Engineer: The target is a DUF3224 domain-containing protein from Kineosporia. Its site is made mostly of beta strands, with a few loop residues, and the binder is a nanobody.

Target sequence: MTEIVADFQVTRWDAEPYAEQDTVMSQVVVEKTFTGAISGTSTARVLTAQAKTGQGYVASERFEGTIDGRSGTLVYQHGGIMDDGDGSTFGTIVPGSGTGDLADLRGTVSFWHDEKGATVTLKLS

Starting nanobody: QLQLVESGGGLVQAGGSMRLSCAASYNIIDFTMGWHRQAPGKQRELVAKISGYSTDYADSVKGRFTISRDNTKNTVYLQMNSLKVEDTAVYYCAADFFVDWARYWGQGTQVTVSS

Folding the sequences together gives this model.
């Protein structure tokens, strides 16, 4: 299993709420720029839910660029739940979604941030 | 990149009132917005947060401070009433989307409460 870590920044967050009752729900277009071992850009379609003490999201995301020097495109889907400070996330490459040099990629995707910035981790299988 | 710009700080007498503003460069409806403060020599502490329709406050400011937002201006406010000398601090606006994914900070605004 190969692990690849890179930095990213969110460069677009275009939210459109469609429910604003007790739980606020939005559809969001998110763009990211990646630097380092993963270099390129992505666009994601995201569905969010913001409740009183928790939140959740699901995302479908298309990357274009290079991963460890290999060029192409890739689709991954991910999400997460936060329940009063306890969080869990999931993320996976959609099998067969890669193009070009990325055609055979399989594995998981996870996102992390700290005070120095935001990172993505790919765990390739 | 989401940017947060605080304004409204300054000098105020104890017992007085002040309103802080935090203007965001993106639509922030999906973010948990918060105000934090840091007094000299102390750790930064959460003062108030707003998430959807829900607000929460530190015990030390409950009843005196009110967080609110204006969705049409992408702006969050902190109304501070009955100010005390111990409220003196740099106040920072924060925006969180799912803590482990993204957190953004403003540059801070100084609030000084004189006796």
């Amino acid at each position: 299993m190969t692990e690849i870590v890179a930095d990213f920044q969110v460069t677009r967050w275009d939210a459109e709420p469609y429910a604003e009752q007790d739980t606020v729900m939005s559809q969001v277009v998110v763009e990211k720029t990646f630097t380092g071992a993963i270099s390129g850009t992505s666009t994601a379609r995201v569905l969010t839910a913001q409740a009183k003490t928790g939140q959740g999201y699901v995302a479908s995301e298309r990357f274009e660029g290079t991963i460890d020097g290999r060029s192409g495109t890739l689709v991954y889907q991910h999400g997460g739940i936060m329940d009063d400070g306890d969080g869990s996330t999931f993320g996976t490459i959609v099998p067969g979604s890669g193009t070009g040099d990325l055609a055979d990629l399989r594995g998981t995707v996870s996102f992390w941030h700290d005070e120095k910035g935001a990172t993505v981790t790919l765990k390739l299988s | 990149q989401l940017q947060l710009v605080e304004s409204g700080g300054g000098l105020v007498q104890a017992g007085g009132s002040m309103r802080l503003s935090c203007a965001a460069s993106y639509n922030i409806i999906d973010f948990t917005m918060g105000w934090h403060r840091q007094a000299p020599g102390k750790q930064r502490e959460l003062v108030a947060k707003i998430s959807g329709y829900s607000t929460d406050y530190a015990d030390s400011v409950k009843g005196r401070f009110t967080i609110s937002r204006d969705n049409t201006k992408n702006t969050v406010y902190l109304q501070m009433n009955s100010l005390k000398v111990e409220d003196t601090a740099v106040y920072y606006c924060a925006a969180d989307f799912f803590v482990d994914w993204a957190r953004y900070w403003g540059q801070g605004t100084q609030v000084t409460v004189s006796s």

Analyst: Every structure and outcome we discuss is computed, and none is measured in an experiment. Numbering runs sequentially along each chain rather than following an antibody scheme. Edits are always to the binder, whose variable loops are CDR1, CDR2 and CDR3.

Engineer: Each design is built from the best design so far and compared with it. What does Y26R+Y53R do, in CDR1 and CDR2?

Analyst: Predicted affinity decreases sharply. Binder Y26 originally hydrogen-bonds to the backbone of target T11 and rests against R12 and W13. Binder Y53 bonds to the backbone of target E20 and contacts V24. With the arginines, no reliable binding mode emerges. Trading rings for flexible, charged chains may disrupt both patches, but neither edit can be blamed alone.

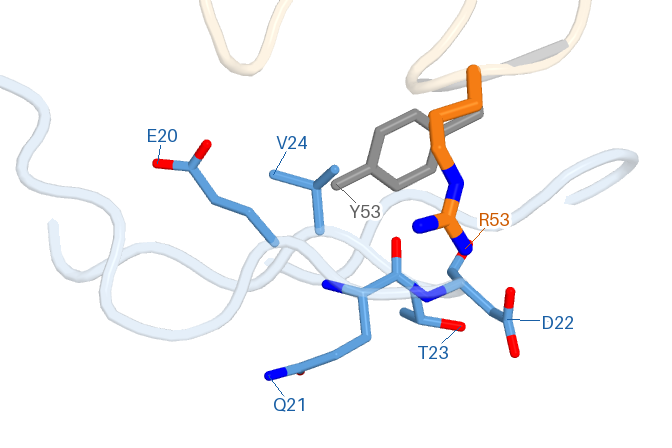
Y53R near target E20 and V24, with the variant laid onto the earlier pose, the old side chain gray, the new one orange and target residues blue. Here and below, any dashes link polar atoms that lie close in one sampled model; the discussion ignores those that don't recur across predictions.

Engineer: What about I29E in CDR1?

Analyst: The calculation disfavors it. Binder I29 lies against target P17 and V24, while the glutamate design cannot be placed with confidence. A charge probably suits this nonpolar patch poorly.

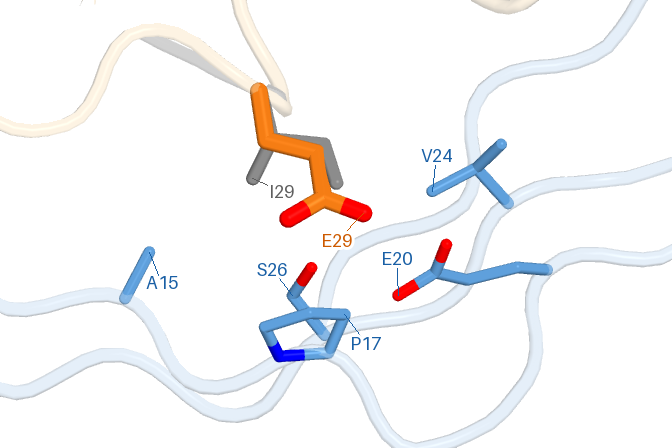
I29E near target P17 and V24, with the variant laid onto the earlier pose.

Engineer: And D30M, one position along?

Analyst: It is strongly disfavored by the calculation. Binder D30 hydrogen-bonds to target S26 and T48 and sits against W13. Methionine leaves the pose uncertain, plausibly because it cannot replace a carboxylate as the partner of those hydroxyl groups.

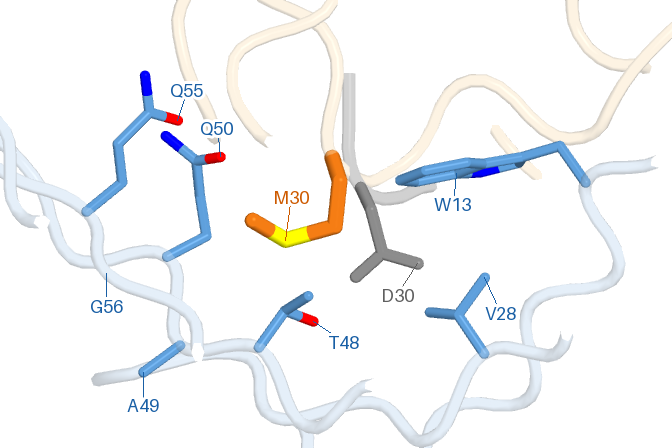
D30M with target W13, T48 and Q50.

Engineer: How does D100L fare in CDR3?

Analyst: Predicted affinity is essentially unchanged. A backbone hydrogen bond to target H113 gives way to leucine packing against target W13, while binder D30 loses its packing with target T48. These changes may cancel out. The start remains the best design so far.

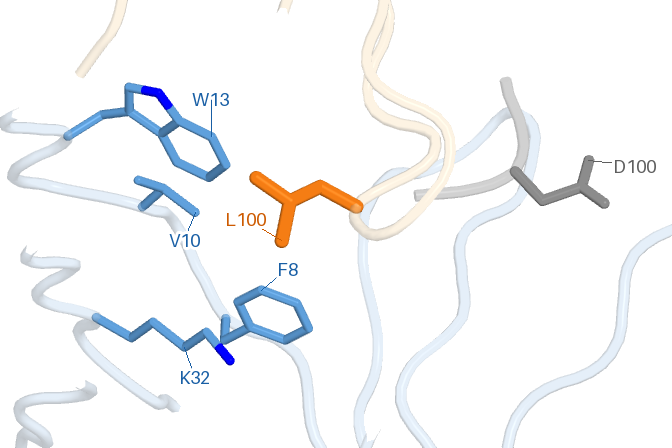
D100L near target W13 and K32, with the old binder laid onto the new pose.

Engineer: What happens next door with W101V?

Analyst: Predicted affinity decreases. Binder W101 only grazes target F111 and H113, yet the valine design has no dependable pose. Such light contacts do not explain the loss.

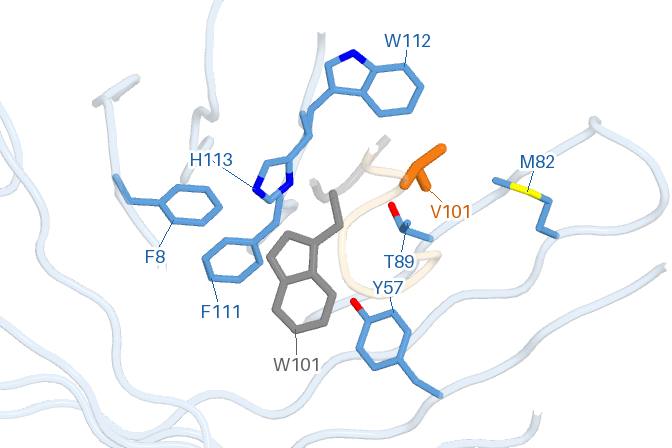
W101V with target F111, W112 and H113.

Engineer: Back in CDR1, what does N27D do?

Analyst: It lowers predicted affinity. Binder N27 touches target A15 and hydrogen-bonds to its backbone, whereas aspartate leaves the binder's placement unresolved. The two side chains are similar in shape, so the added charge or the loss of the amide's hydrogen-bond donor may be responsible.

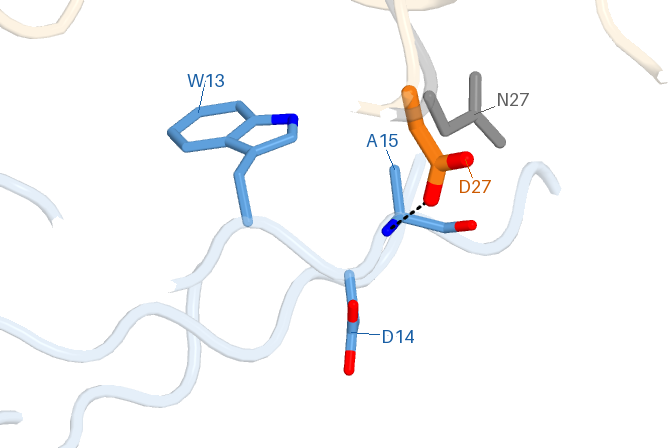
N27D with target W13, D14 and A15.

Engineer: How about D30H?

Analyst: Predicted affinity falls steeply. The aspartate's hydrogen bonds to target S26 and T48 give way to an uncertain pose. Histidine can form hydrogen bonds but fails as methionine does, suggesting that this spot needs aspartate's compact shape, its charge or both.

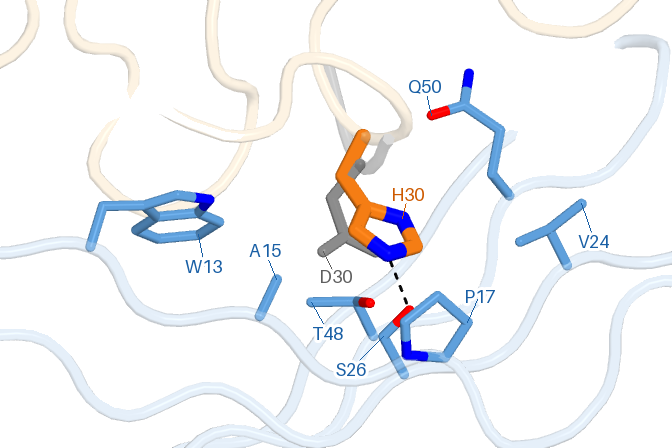
D30H with target S26, T48 and Q50.

Engineer: What does the calculation make of F98L in CDR3?

Analyst: It has no clear preference. Binder F98 spans target Q55, Y57, G80, I81 and M82, while leucine covers Q55, G56 and Y57. The ring's longer reach appears dispensable here, though the edit is not kept.

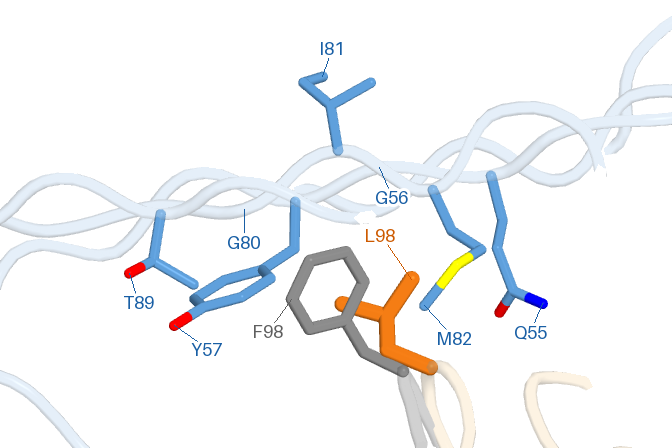
F98L with target Q55, Y57 and M82.

Engineer: And a polar residue there, F98N?

Analyst: Predicted affinity again holds about level. Asparagine retains only target Q55, and binder D30 loses its packing with target T48. However, binder D100 now meets target F111, and binder W101 reaches target Q55 and G80, so neighbors may compensate. We stay with the starting design.

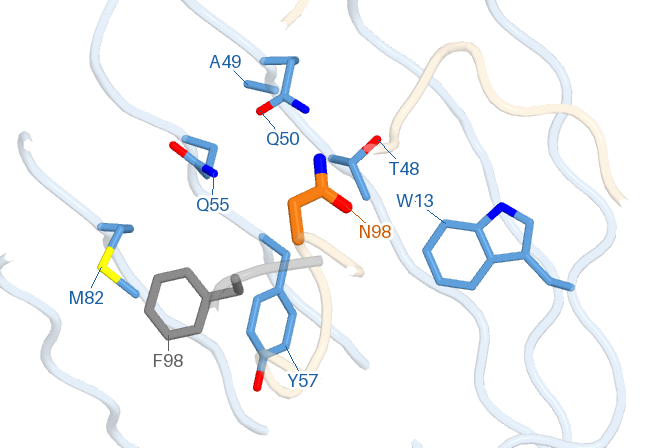
F98N with target Q55, Y57 and M82.

Engineer: What comes of D100V?

Analyst: It is neither favored nor disfavored by the calculation. Valine leans on target F111 in place of the backbone bond to H113, and binder D30 again loses packing against target T48. Neither hydrophobic replacement for binder D100 offers a net gain, so aspartate stays.

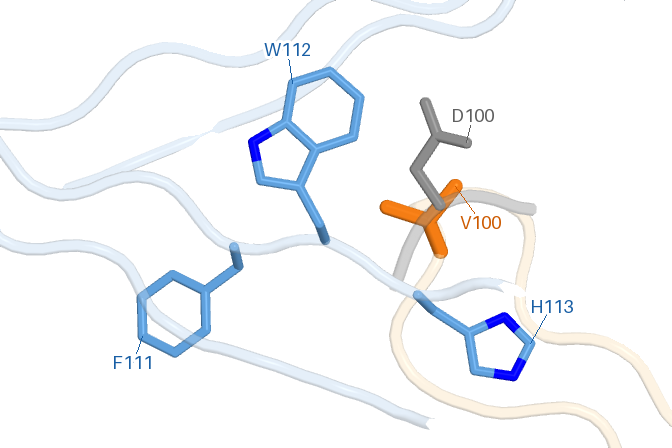
D100V with target F111, W112 and H113.

Engineer: Further along CDR3, what about A102L?

Analyst: Predicted affinity increases. Alanine merely brushes target H113, whereas leucine reaches F8, V10 and W13 on the target's strands. Covering this hydrophobic patch probably outweighs the lost contact between binder Y53 and target V24. The A102L design becomes the best design so far.

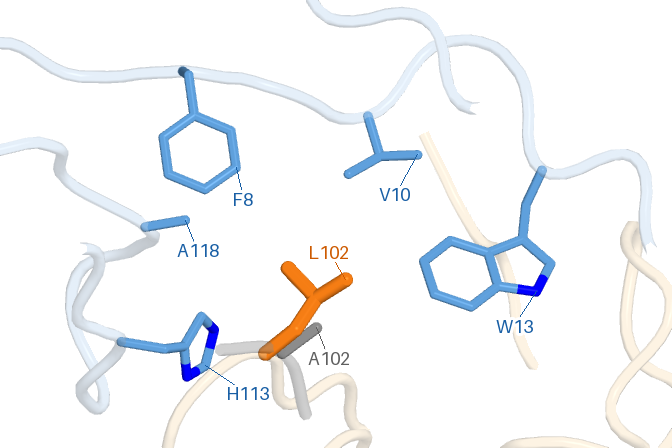
A102L with target F8, V10, W13 and H113.

Engineer: With A102L carried forward, what does W101R+R103I do?

Analyst: The pair is disfavored by the calculation. In this background binder W101 nestles against target Y57, H78 and F111, but arginine contacts W112 instead. Binder R103 has packing and a backbone hydrogen bond with target H113, which isoleucine hardly reaches. New contacts from binder Y53 and V99 apparently fail to compensate, and this design cannot separate the two edits.

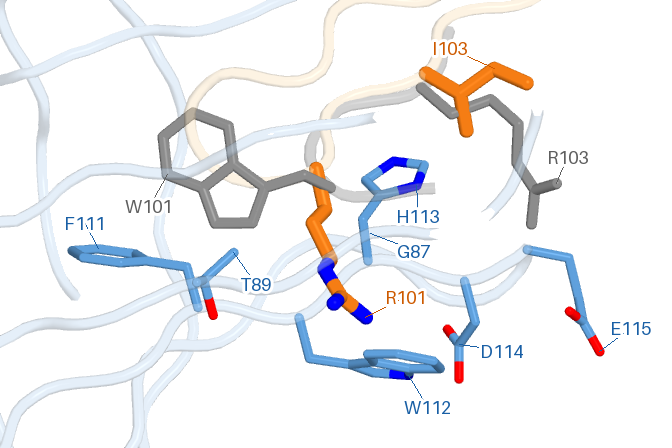
W101R+R103I with target F111, W112 and H113.

Engineer: And W101S by itself?

Analyst: Predicted affinity drops. Serine also exchanges target Y57, H78 and F111 for W112, and binder F97 loses target Y57. Binder V99 picks up that tyrosine, and binder D100 gains target F111 and a salt bridge to K32. Since valine is also disfavored at this position, the large aromatic ring seems useful, whether for packing or for shaping the loop.

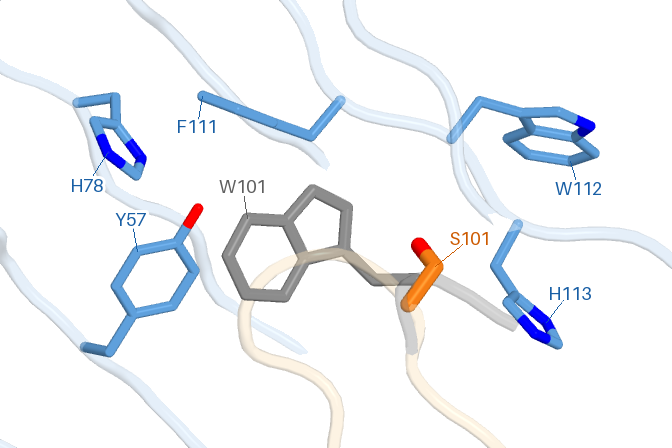
W101S with target Y57, H78 and F111.

Engineer: How does Y26D+D30S fare in CDR1?

Analyst: There is a large decrease in predicted affinity. Binder Y26 bonds to the backbone of target V10 and T11 and lies against R12 and W13, while aspartate only skims W13. Serine replaces binder D30's hydrogen bonds to target S26, T48 and Q50 with glancing contacts. Binder N27 also loses packing against target A15. Both replacements may be too short, though their shares of the loss are unknown.

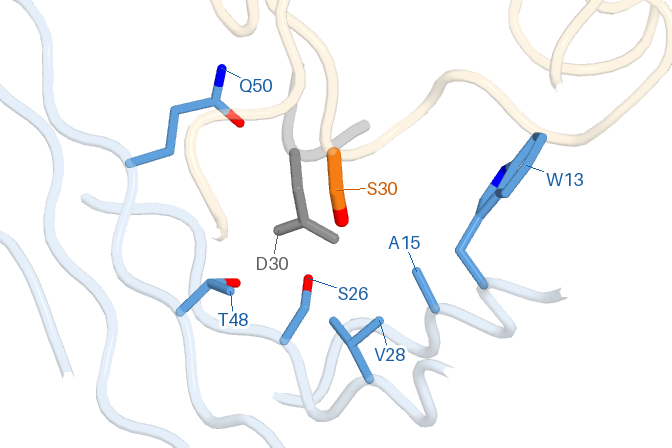
D30S with target S26, T48 and Q50.

Engineer: What if the CDR3 leucine becomes aromatic, with L102Y?

Analyst: The calculation disfavors that. Tyrosine contacts target D114 instead of the F8, V10 and W13 patch, and binder I29 loses target P17. The patch seems to suit a side chain longer than alanine but less bulky and polar than tyrosine. Leucine is retained.

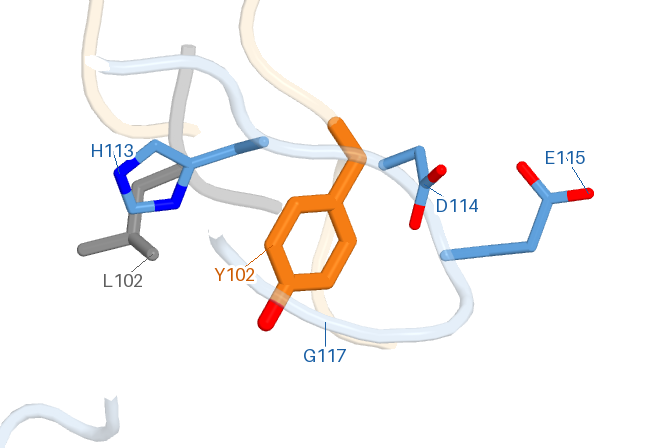
L102Y near target H113 and D114, with the old binder laid onto the new pose.

Engineer: What does F97T do in the same loop?

Analyst: Predicted affinity increases greatly. Binder F97 contacts target W13, T48 and Y57, while threonine keeps only W13. Binder Y53, F98 and V99 gain target V24, G87 and W13 respectively, while binder I29 and W101 lose target P17 and F111. A smaller residue may let the loop settle better, but the contacts do not explain so large a gain. A102L+F97T is now the best design so far.

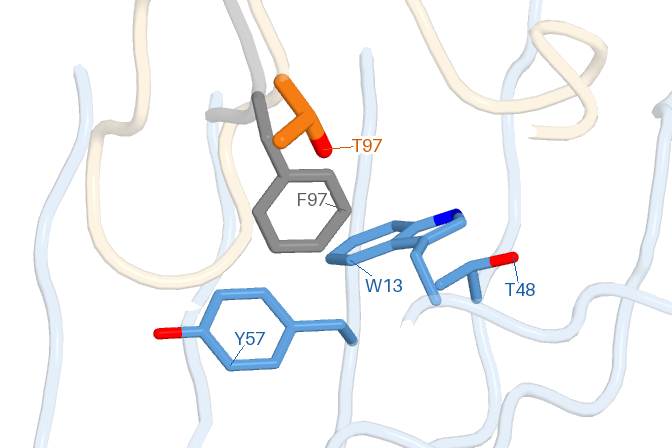
F97T with target W13, T48 and Y57.

Engineer: On that background, what about G52A+R103H, in CDR2 and CDR3?

Analyst: The calculation favors it, and both edits are kept. Alanine lightly touches target V24 and Q50, where glycine has no lasting contact. Histidine preserves the backbone bond to target H113 and adds packing against it. Binder I29 regains target P17 and takes over from binder D30 in making a backbone bond to target Q50. Binder Y53 also bonds to the backbone of target D22. Alanine may stiffen CDR2 and the histidine ring may fit more closely, but neither effect is isolated.

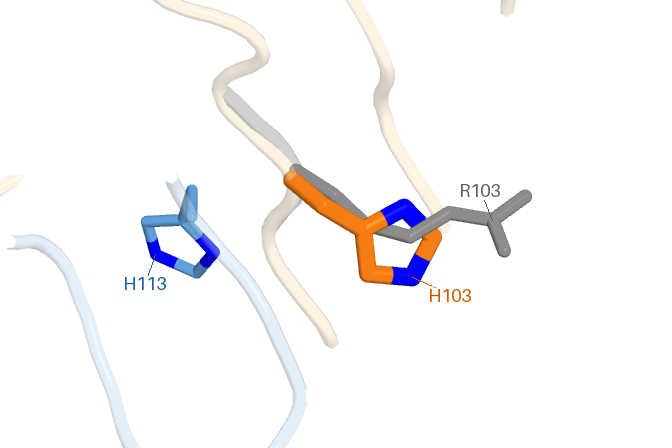
R103H with target H113.

Engineer: Which design is best overall?

Analyst: It is G52A+F97T+A102L+R103H, whose predicted affinity is far above the start's and whose interface is modelled with confidence.

Final nanobody: QLQLVESGGGLVQAGGSMRLSCAASYNIIDFTMGWHRQAPGKQRELVAKISAYSTDYADSVKGRFTISRDNTKNTVYLQMNSLKVEDTAVYYCAADTFVDWLHYWGQGTQVTVSS

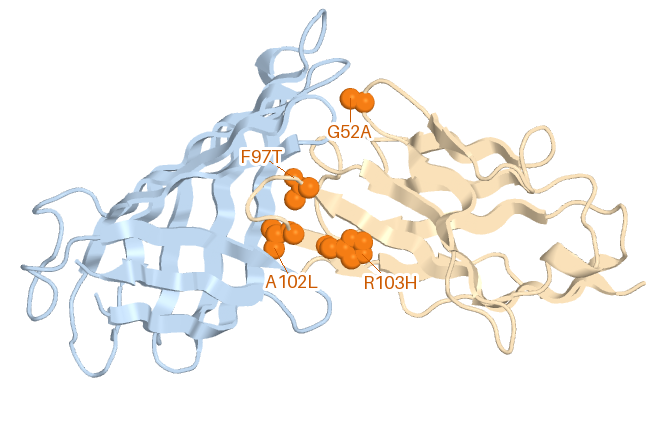
The whole final complex, with the target pale blue, the binder pale orange and side chains that differ from the start as orange spheres.

Engineer: So what does this target want from a binder?

Analyst: In CDR1, the predictions favor a short carboxylate, binder D30, facing target S26 and T48. They also favor an amide, binder N27, by the backbone of target A15, and nonpolar binder I29 against target P17 and V24. Binder tyrosines Y26 and Y53 combine packing with hydrogen bonds to the target backbone, though the evidence for them comes only from paired edits.

In CDR3, they favor the smaller threonine over phenylalanine at 97, tryptophan at 101, and leucine at 102 against target F8 and V10. Alanine at 52 and histidine at 103 are favored as a pair. Binder F98 and D100 tolerate the replacements tried in the starting design, although in the final model the first packs broadly around target Y57 and M82 and the second forms a salt bridge with target K32.

The predictions argue against acidic residues at binder positions 27 and 29, replacing the aspartate at 30, shrinking the tryptophan at 101 and putting tyrosine at 102.